The starting design is a nanobody (VHH) that sits against its target, a bacteriocin immunity protein, mainly through CDR3 and framework residues.

Target: MFYFAQDKSTTIEFLKSELMQLLSDMRQEIAASRQAQTCTACQHIQHCINKIQRAKSSVAIALPIESLDLEITALLRKQLLILPPEARKIWDQIKYLDDKYCHLRS

Starting design: EVQLVESGGGLVQPGGSLTLSCAASGSTIRFDDMAWYRQAPGKKRELVAGIDSGGSAHYMDSVKGRFTISRDNAKNSVYLQMNSLRAEDTAVYYCAARRMEDGTGTDYWGQGTLVTVSS

Predicted complex (target, then binder):
């Protein structure tokens, strides 16, 4: 009885739980900032949460996060969003977990 | 000893199509996840599409509706059908796969195949 089948499932579900909580916290921090594009950013974050909820593999987690990264980056580049410091910290943690556990490593 | 080998890259005009293929060489291995990444010069590598062992496919939003990932588990192969190609799709495309063994994932990468979209 080794842990690879149980461990794989447990690791994915633990990772989903952590990422969904961090995304929810990030959404709340952005919403509190009352910026012009708050609704758009929060919609992208909620969409990401919904996709992660249904994910059953690390790739299925990584793709919504990559899409969210592109959307947030576009808003930042157009100066339509300024990440509050607390949201930036949370976003950095999300990207750290994604890079470490969700992407295939070379 | 397992190597992933990509093929199908090349030069194509905007609006054109290409099919990328990736096959494992060496012994038969069954992969859990398979994916395509791409990297344009001077840009970070990005995940384009992924497909799990059950055949569920997932795409980056910018390629959804234009790209289709599929796999053939009997051949340990993954494919990327790329339609309606744009200049911004120009990149080296990498095949990647993960095998879960004993709770530990081993990741395999190909050498890349160049796709250039230019008139």

Numbering is sequential along each chain and follows no antibody scheme. All structures and outcomes are computed, and none has been tested experimentally.

Binder Tyr37, Ala96, Arg98, Asp107 and Trp109 gather around the target's C-terminal loop, His103 to Ser106. Binder Leu47 and His58 lie against the target helix bearing Ala60 and Leu63, while binder Asp32 forms a salt bridge with target Lys8. Every mutation is in the binder, and each round starts from the best design so far.

## Round 1

Gly50→Glu, His58→Tyr and Ala96→Val are combined. Gly50 grazes target Val59 and Leu63, His58 rests on target Ala60, and Ala96 on target Leu104. The set is predicted to be strongly deleterious. No reliable pose emerges, so contacts cannot explain the result.

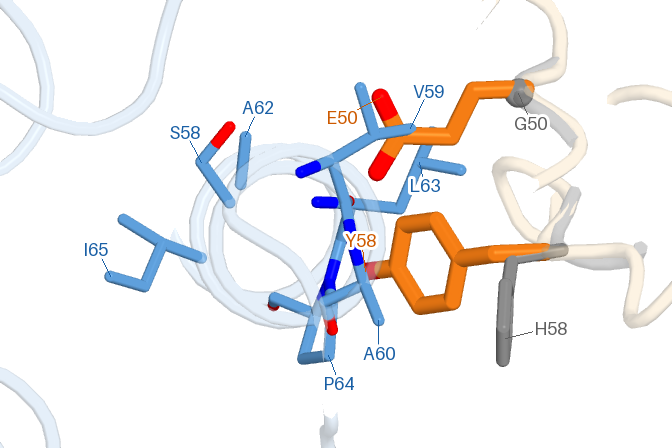
His58→Tyr and Gly50→Glu, overlaid on the earlier pose near target Val59, Ala60 and Leu63, with old side chains gray, new ones orange and target residues blue. The close-ups each come from a single predicted structure, whose polar contacts are dashed; only those that persist from model to model count as bonds in the text.

## Round 2

Gly50→Pro and His58→Tyr revisit the positions beside the target helix, while Asp107→Glu lengthens a residue touching target Leu104 and the Arg105 backbone. The variant comes out behind in the prediction. Pro50 meets target Val59 and Leu63, Tyr58 hydrogen-bonds to the target Lys56 backbone, and Glu107 keeps the old contacts. However, binder Arg98 loses its bond to the target His103 backbone, which may outweigh the gains.

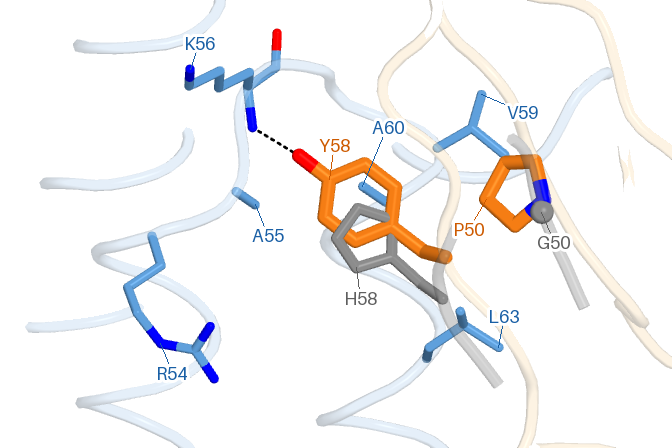
His58→Tyr and Gly50→Pro beside target Lys56, Val59, Ala60 and Leu63.

## Round 3

Gly105→Phe alters a CDR3 residue with no steady target contact. It is predicted to be strongly beneficial and is carried forward. The ring lies against target Phe4, and binder Arg98 gains a hydrogen bond to the target Tyr101 backbone. Phenylalanine probably buries nonpolar surface that glycine cannot reach, and may also steady the loop.

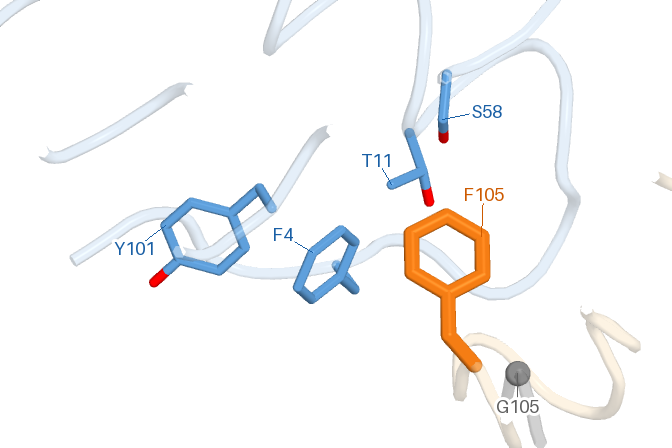
Gly105→Phe with target Phe4, Thr11 and Tyr101.

## Round 4

This round combines Tyr59→Phe, Arg98→Asn and Asp107→Tyr. Tyr59 only brushes target Leu63, whereas Arg98 and Asp107 touch target Leu104 and hydrogen-bond to the backbone on either side of it. The prediction puts the variant far behind. It has no dependable pose, and disruption of those bonds is only a plausible cause.

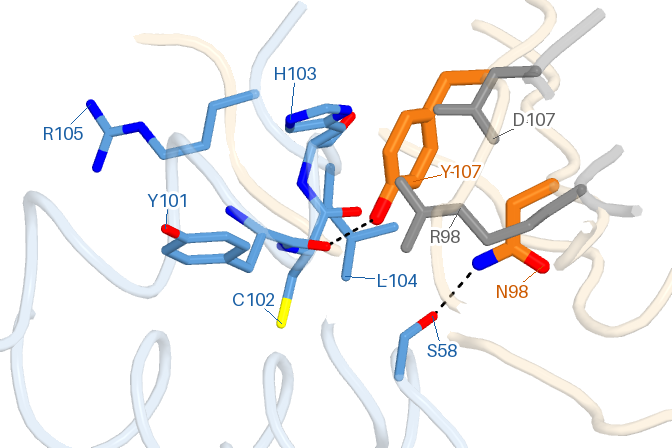
Asp107→Tyr and Arg98→Asn near target Tyr101 to Arg105.

## Round 5

His58→Asn changes the CDR2 residue resting on target Ala60. It is predicted to be neutral and is not kept. Asn58 makes the same contact, suggesting that the ring is unnecessary. The salt bridge from binder Asp32 to target Lys8 disappears at no evident net cost.

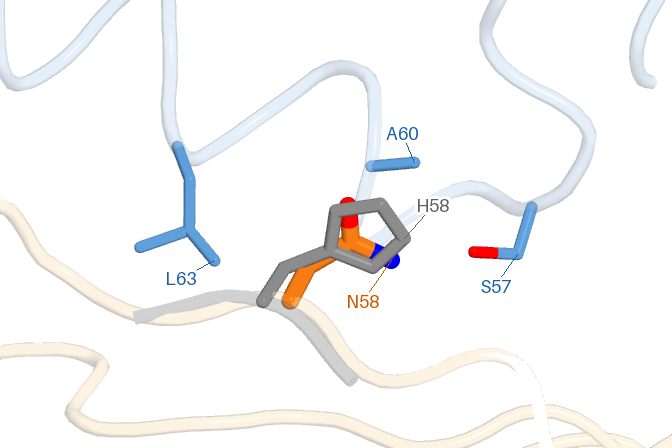
His58→Asn beside target Ser57, Ala60 and Leu63.

## Round 6

Gly50→Tyr, Arg98→Asn and Gly103→Tyr are made together. Gly50 skims target Val59, Gly103 skims target Phe4 to Gln6, and Arg98 bonds to the backbone of target Tyr101 and His103. The predicted effect is strongly deleterious, and the pose is uncertain. Either added bulk or loss of the arginine could be responsible.

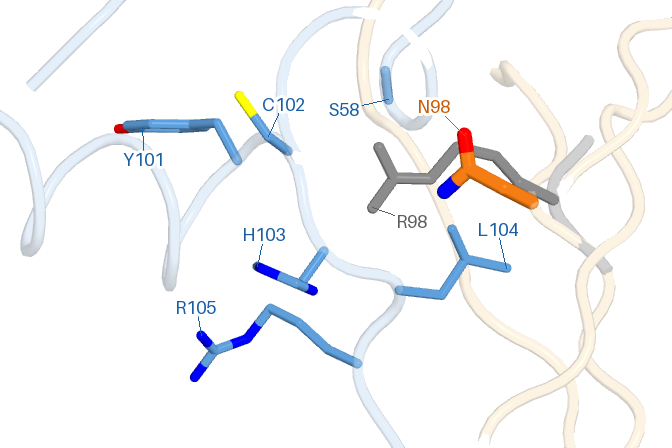
Arg98→Asn, overlaid on the earlier pose near target Tyr101, His103 and Leu104.

## Round 7

Arg30→Ile replaces a CDR1 residue that has no lasting contact with the target. The mutation is neutral in the prediction and is not retained. Ile30 finds no partner either, which probably explains why its chemistry matters little.

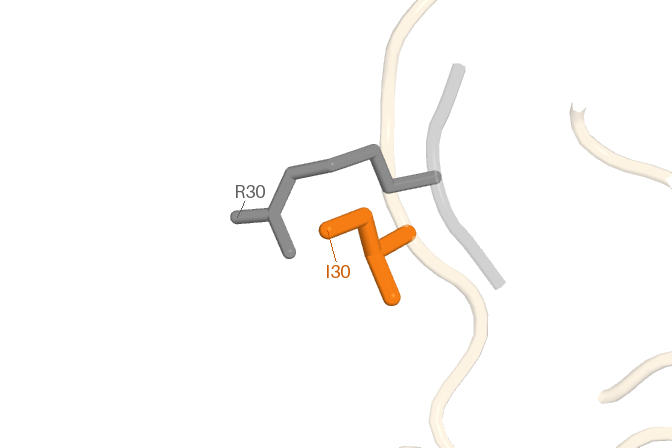
Arg30→Ile, with no target residue close enough to be drawn.

## Round 8

The mutations are Asp33→Val, His58→Asn and Met100→Glu. Asp33 lightly touches target Ser57 to Val59, His58 contacts target Ala60, and Met100 lies against target Lys8 and Thr11. The variant comes out ahead in the prediction, and all three are carried forward. Val33 packs against target Val59, Asn58 stays on target Ala60, and Glu100 meets target Ile12. Trading a carboxylate for a nonpolar group beside a valine plausibly helps, but that mutation is not tested alone.

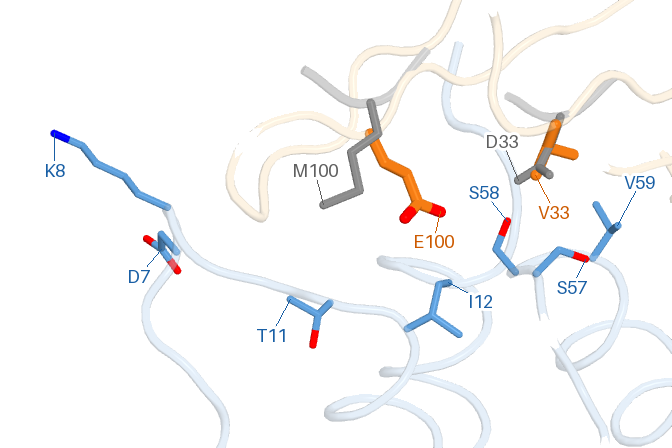
Met100→Glu and Asp33→Val with target Lys8, Thr11, Ile12 and Val59.

## Round 9

Arg98→Trp, Gly103→His and Phe105→Asn all fall in CDR3. In the best design so far, Arg98 holds the target backbone, Gly103 grazes target Lys8 and Thr11, and Phe105 now lies on target Leu15 and Tyr101. The combination is predicted to be strongly deleterious. The pose shifts, with Trp98 bonding to target Ser58 and binder His103 to the target Gln6 backbone, while Asn105 has no steady partner. The new bonds apparently cannot offset the missing phenyl ring and the contacts lost along the target's C-terminal loop.

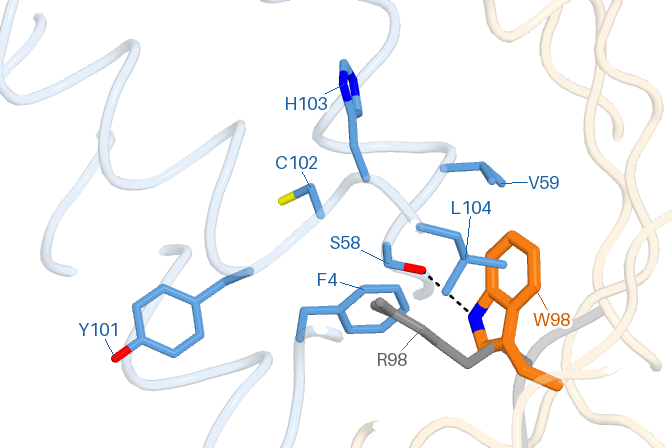
Arg98→Trp among target Ser58, Val59, Tyr101 and Leu104.

## Round 10

Asn58→Thr, Phe105→Thr and Asp107→Ile replace residues that touch, respectively, target Ala60, Leu15 and Tyr101, and Leu104 and Arg105. This design falls far behind in the prediction. Thr58 and Ile107 still pack against the target, but Thr105 does not, and binder positions 98, 107 and 109 lose their bonds to its backbone. Nonpolar contact seems a poor substitute for that network, although the lost ring may matter as much.

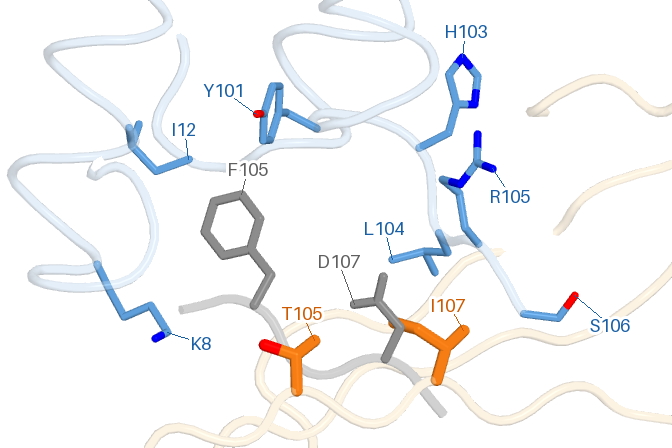
Asp107→Ile and Phe105→Thr with target Tyr101, Leu104 and Arg105.

## Round 11

Arg98→Phe alone changes the residue that touches target Leu104 and bonds to the Tyr101 and His103 backbone. It is predicted to be strongly deleterious, leaving no trustworthy pose. A likely reason is that a phenyl ring cannot donate hydrogen bonds to backbone carbonyls as a guanidinium group does.

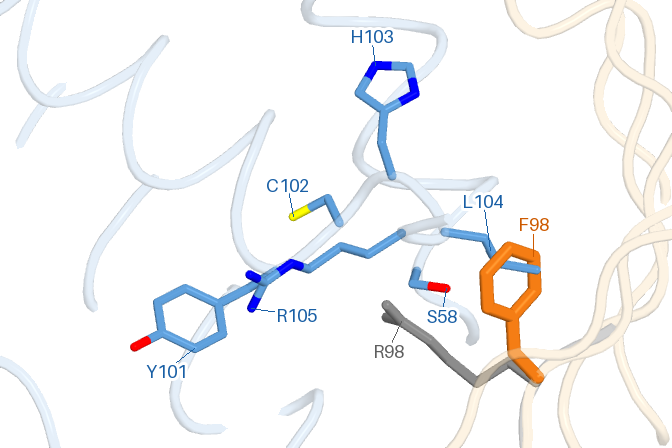
Arg98→Phe, overlaid on the earlier pose near target Tyr101, His103 and Leu104.

## Round 12

Val33→Tyr enlarges the residue lying against target Val59. The variant comes out far behind in the prediction. Tyr33 contacts target Ser57 instead, and binder Arg98 and Phe105 both lose their hold on target Tyr101. The ring is probably too large here and disturbs the neighbouring CDR3.

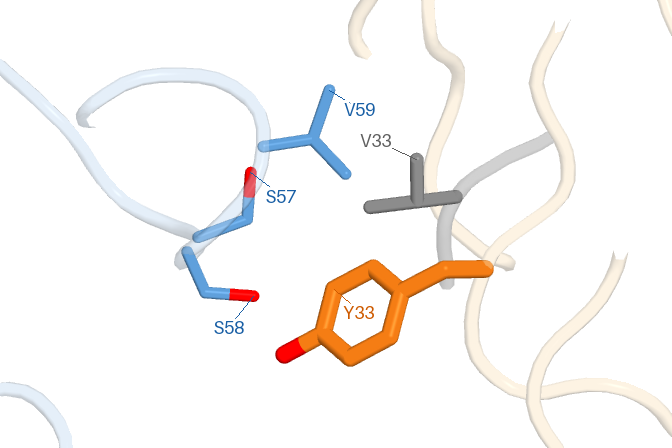
Val33→Tyr beside target Ser57, Ser58 and Val59.

## Round 13

Asn58→Val, Ala97→Leu and Asp107→Asn are combined. Asn58 touches target Ala60, Ala97 grazes target Leu104, and Asp107 engages target Leu104 and Arg105. The outcome is strongly deleterious in the prediction. Without a credible pose, the cause remains unresolved.

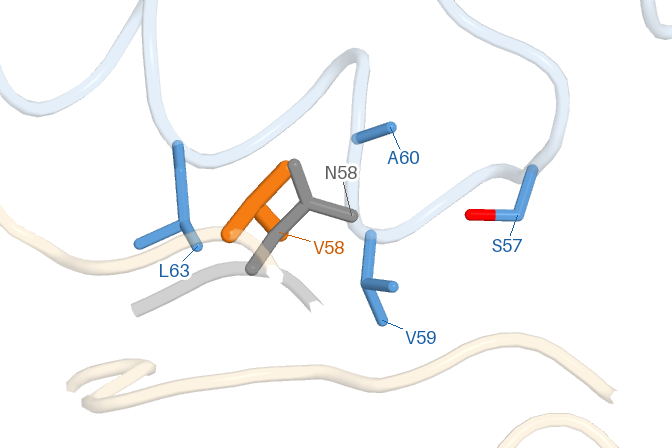
Asn58→Val near target Val59, Ala60 and Leu63.

## Round 14

Arg98→Tyr puts a phenol in place of the group bonding to the backbone of target Tyr101 and His103. The prediction places it far behind, with no well-defined pose. A lone hydroxyl presumably cannot reproduce arginine's flexible reach, charge and multiple donors.

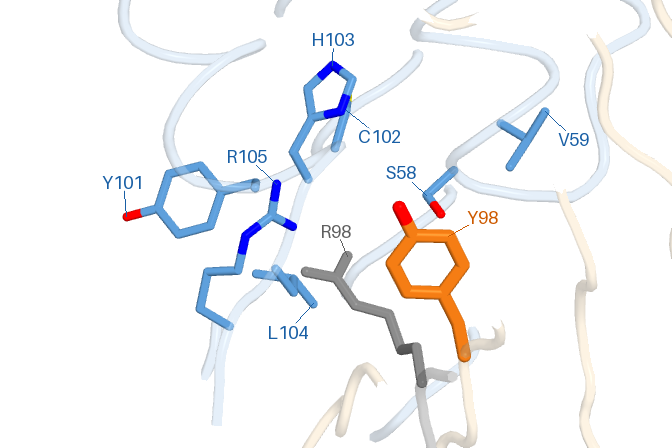
Arg98→Tyr with target Ser58, Tyr101, His103 and Leu104.

## Round 15

Ile51→Met, Ala96→Tyr and Gly103→Ser are introduced together. Ala96 sits against target Leu104, while Ile51 only brushes target Val59, and Gly103 target Lys8 and Thr11. The set is predicted to be strongly deleterious, and the binder cannot be placed with confidence. Crowding at binder position 96 is one possible cause.

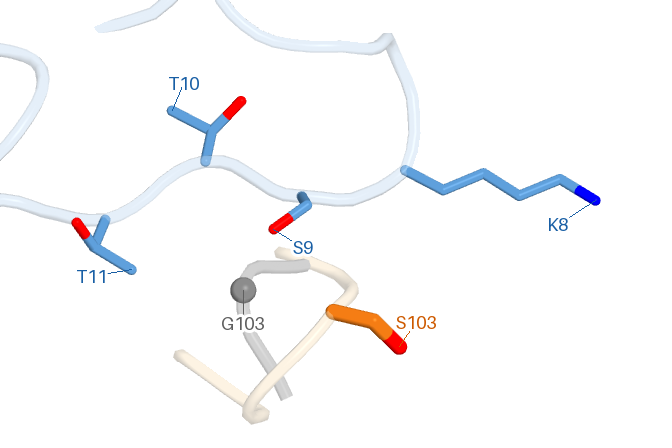
Gly103→Ser, overlaid on the earlier pose near target Lys8 to Thr11.

## Round 16

This round makes Ile51→Pro, Thr104→Ile and Phe105→Tyr. Ile51 skims target Val59, Thr104 has no steady partner, and Phe105 rests on target Leu15 and Tyr101. The variant comes out behind in the prediction. In a shifted pose, Pro51 meets target Val59, Ile104 grazes target Gln6, and Tyr105 bonds to the target Lys8 backbone. The hydroxyl may draw the ring from its nonpolar site, or proline may distort CDR2.

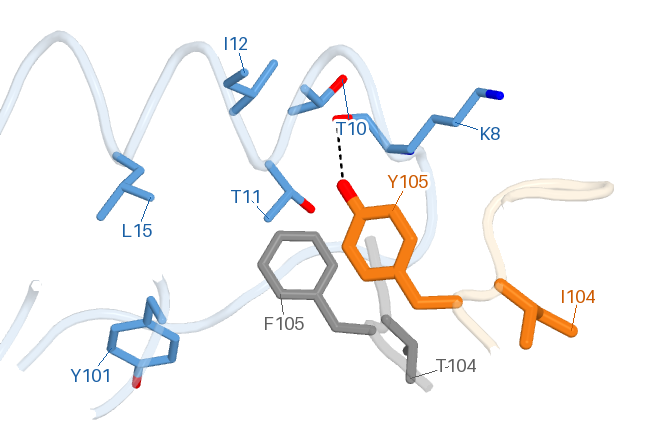
Phe105→Tyr and Thr104→Ile with target Lys8, Leu15 and Tyr101.

## Round 17

Ala96→Leu alone enlarges a residue in contact with target Leu104. It is predicted to be strongly deleterious. Leu96 makes no steady target contact, and binder Arg98 and Trp109 lose their bonds to the backbone of target Tyr101 and Arg105, respectively. There appears to be room for little more than a methyl group.

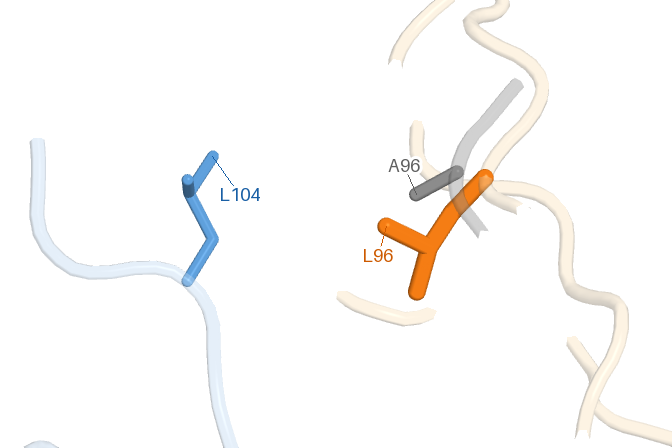
Ala96→Leu beside target Leu104.

## Round 18

Ile51→Leu and Tyr59→Phe alter residues that lightly touch target Val59 and Leu63, and Ala96→Lys alters the one against target Leu104. The design lands far behind in the prediction, without a reliable pose. A long, charged side chain at binder position 96 probably fits poorly, though the other mutations may contribute.

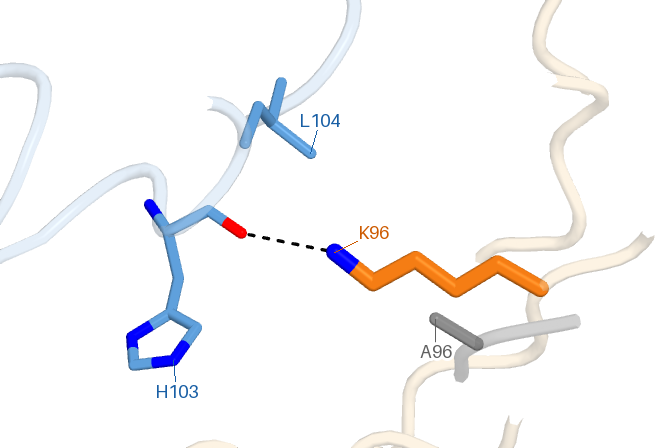
Ala96→Lys near target His103 and Leu104.

## Final design and target preferences

The best design overall is: EVQLVESGGGLVQPGGSLTLSCAASGSTIRFDVMAWYRQAPGKKRELVAGIDSGGSANYMDSVKGRFTISRDNAKNSVYLQMNSLRAEDTAVYYCAARREEDGTFTDYWGQGTLVTVSS

It carries Gly105→Phe from round 3 and Asp33→Val, His58→Asn and Met100→Glu from round 8. It comes out far ahead of the starting design in the prediction, with a confidently modelled interface.

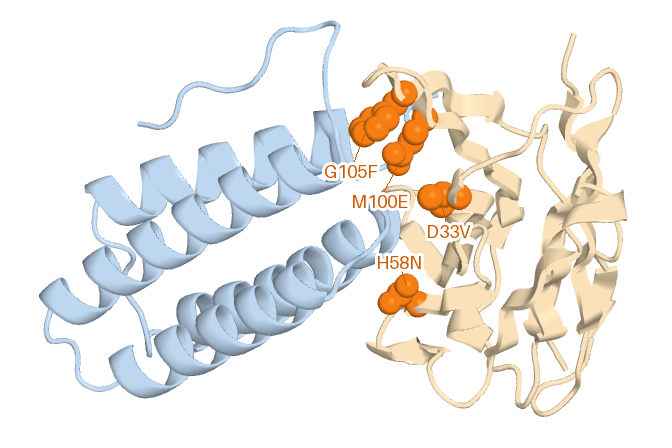
The whole final complex, with the target pale blue, the binder pale orange and the side chains that differ from the start as orange spheres.

The predictions favor a binder that surrounds target Leu104 and hydrogen-bonds to the nearby backbone through Tyr37, Arg98, Asp107 and Trp109. Single mutations support arginine at binder position 98, a side chain as small as alanine at 96, and phenylalanine at 105, which finally rests on target Leu15 and Tyr101. Keeping binder Asp107 and Gly50 also looks prudent, although they are changed only in combinations. Along the target helix, binder Leu47 and a compact Val33 supply nonpolar contact, while position 58 accepts histidine or asparagine. The predictions disfavor bulk at binder positions 33 and 96, aromatic rings at 98 and, less certainly, polar groups at 105, as well as new contacts gained at the expense of the bonds to the target's C-terminal backbone.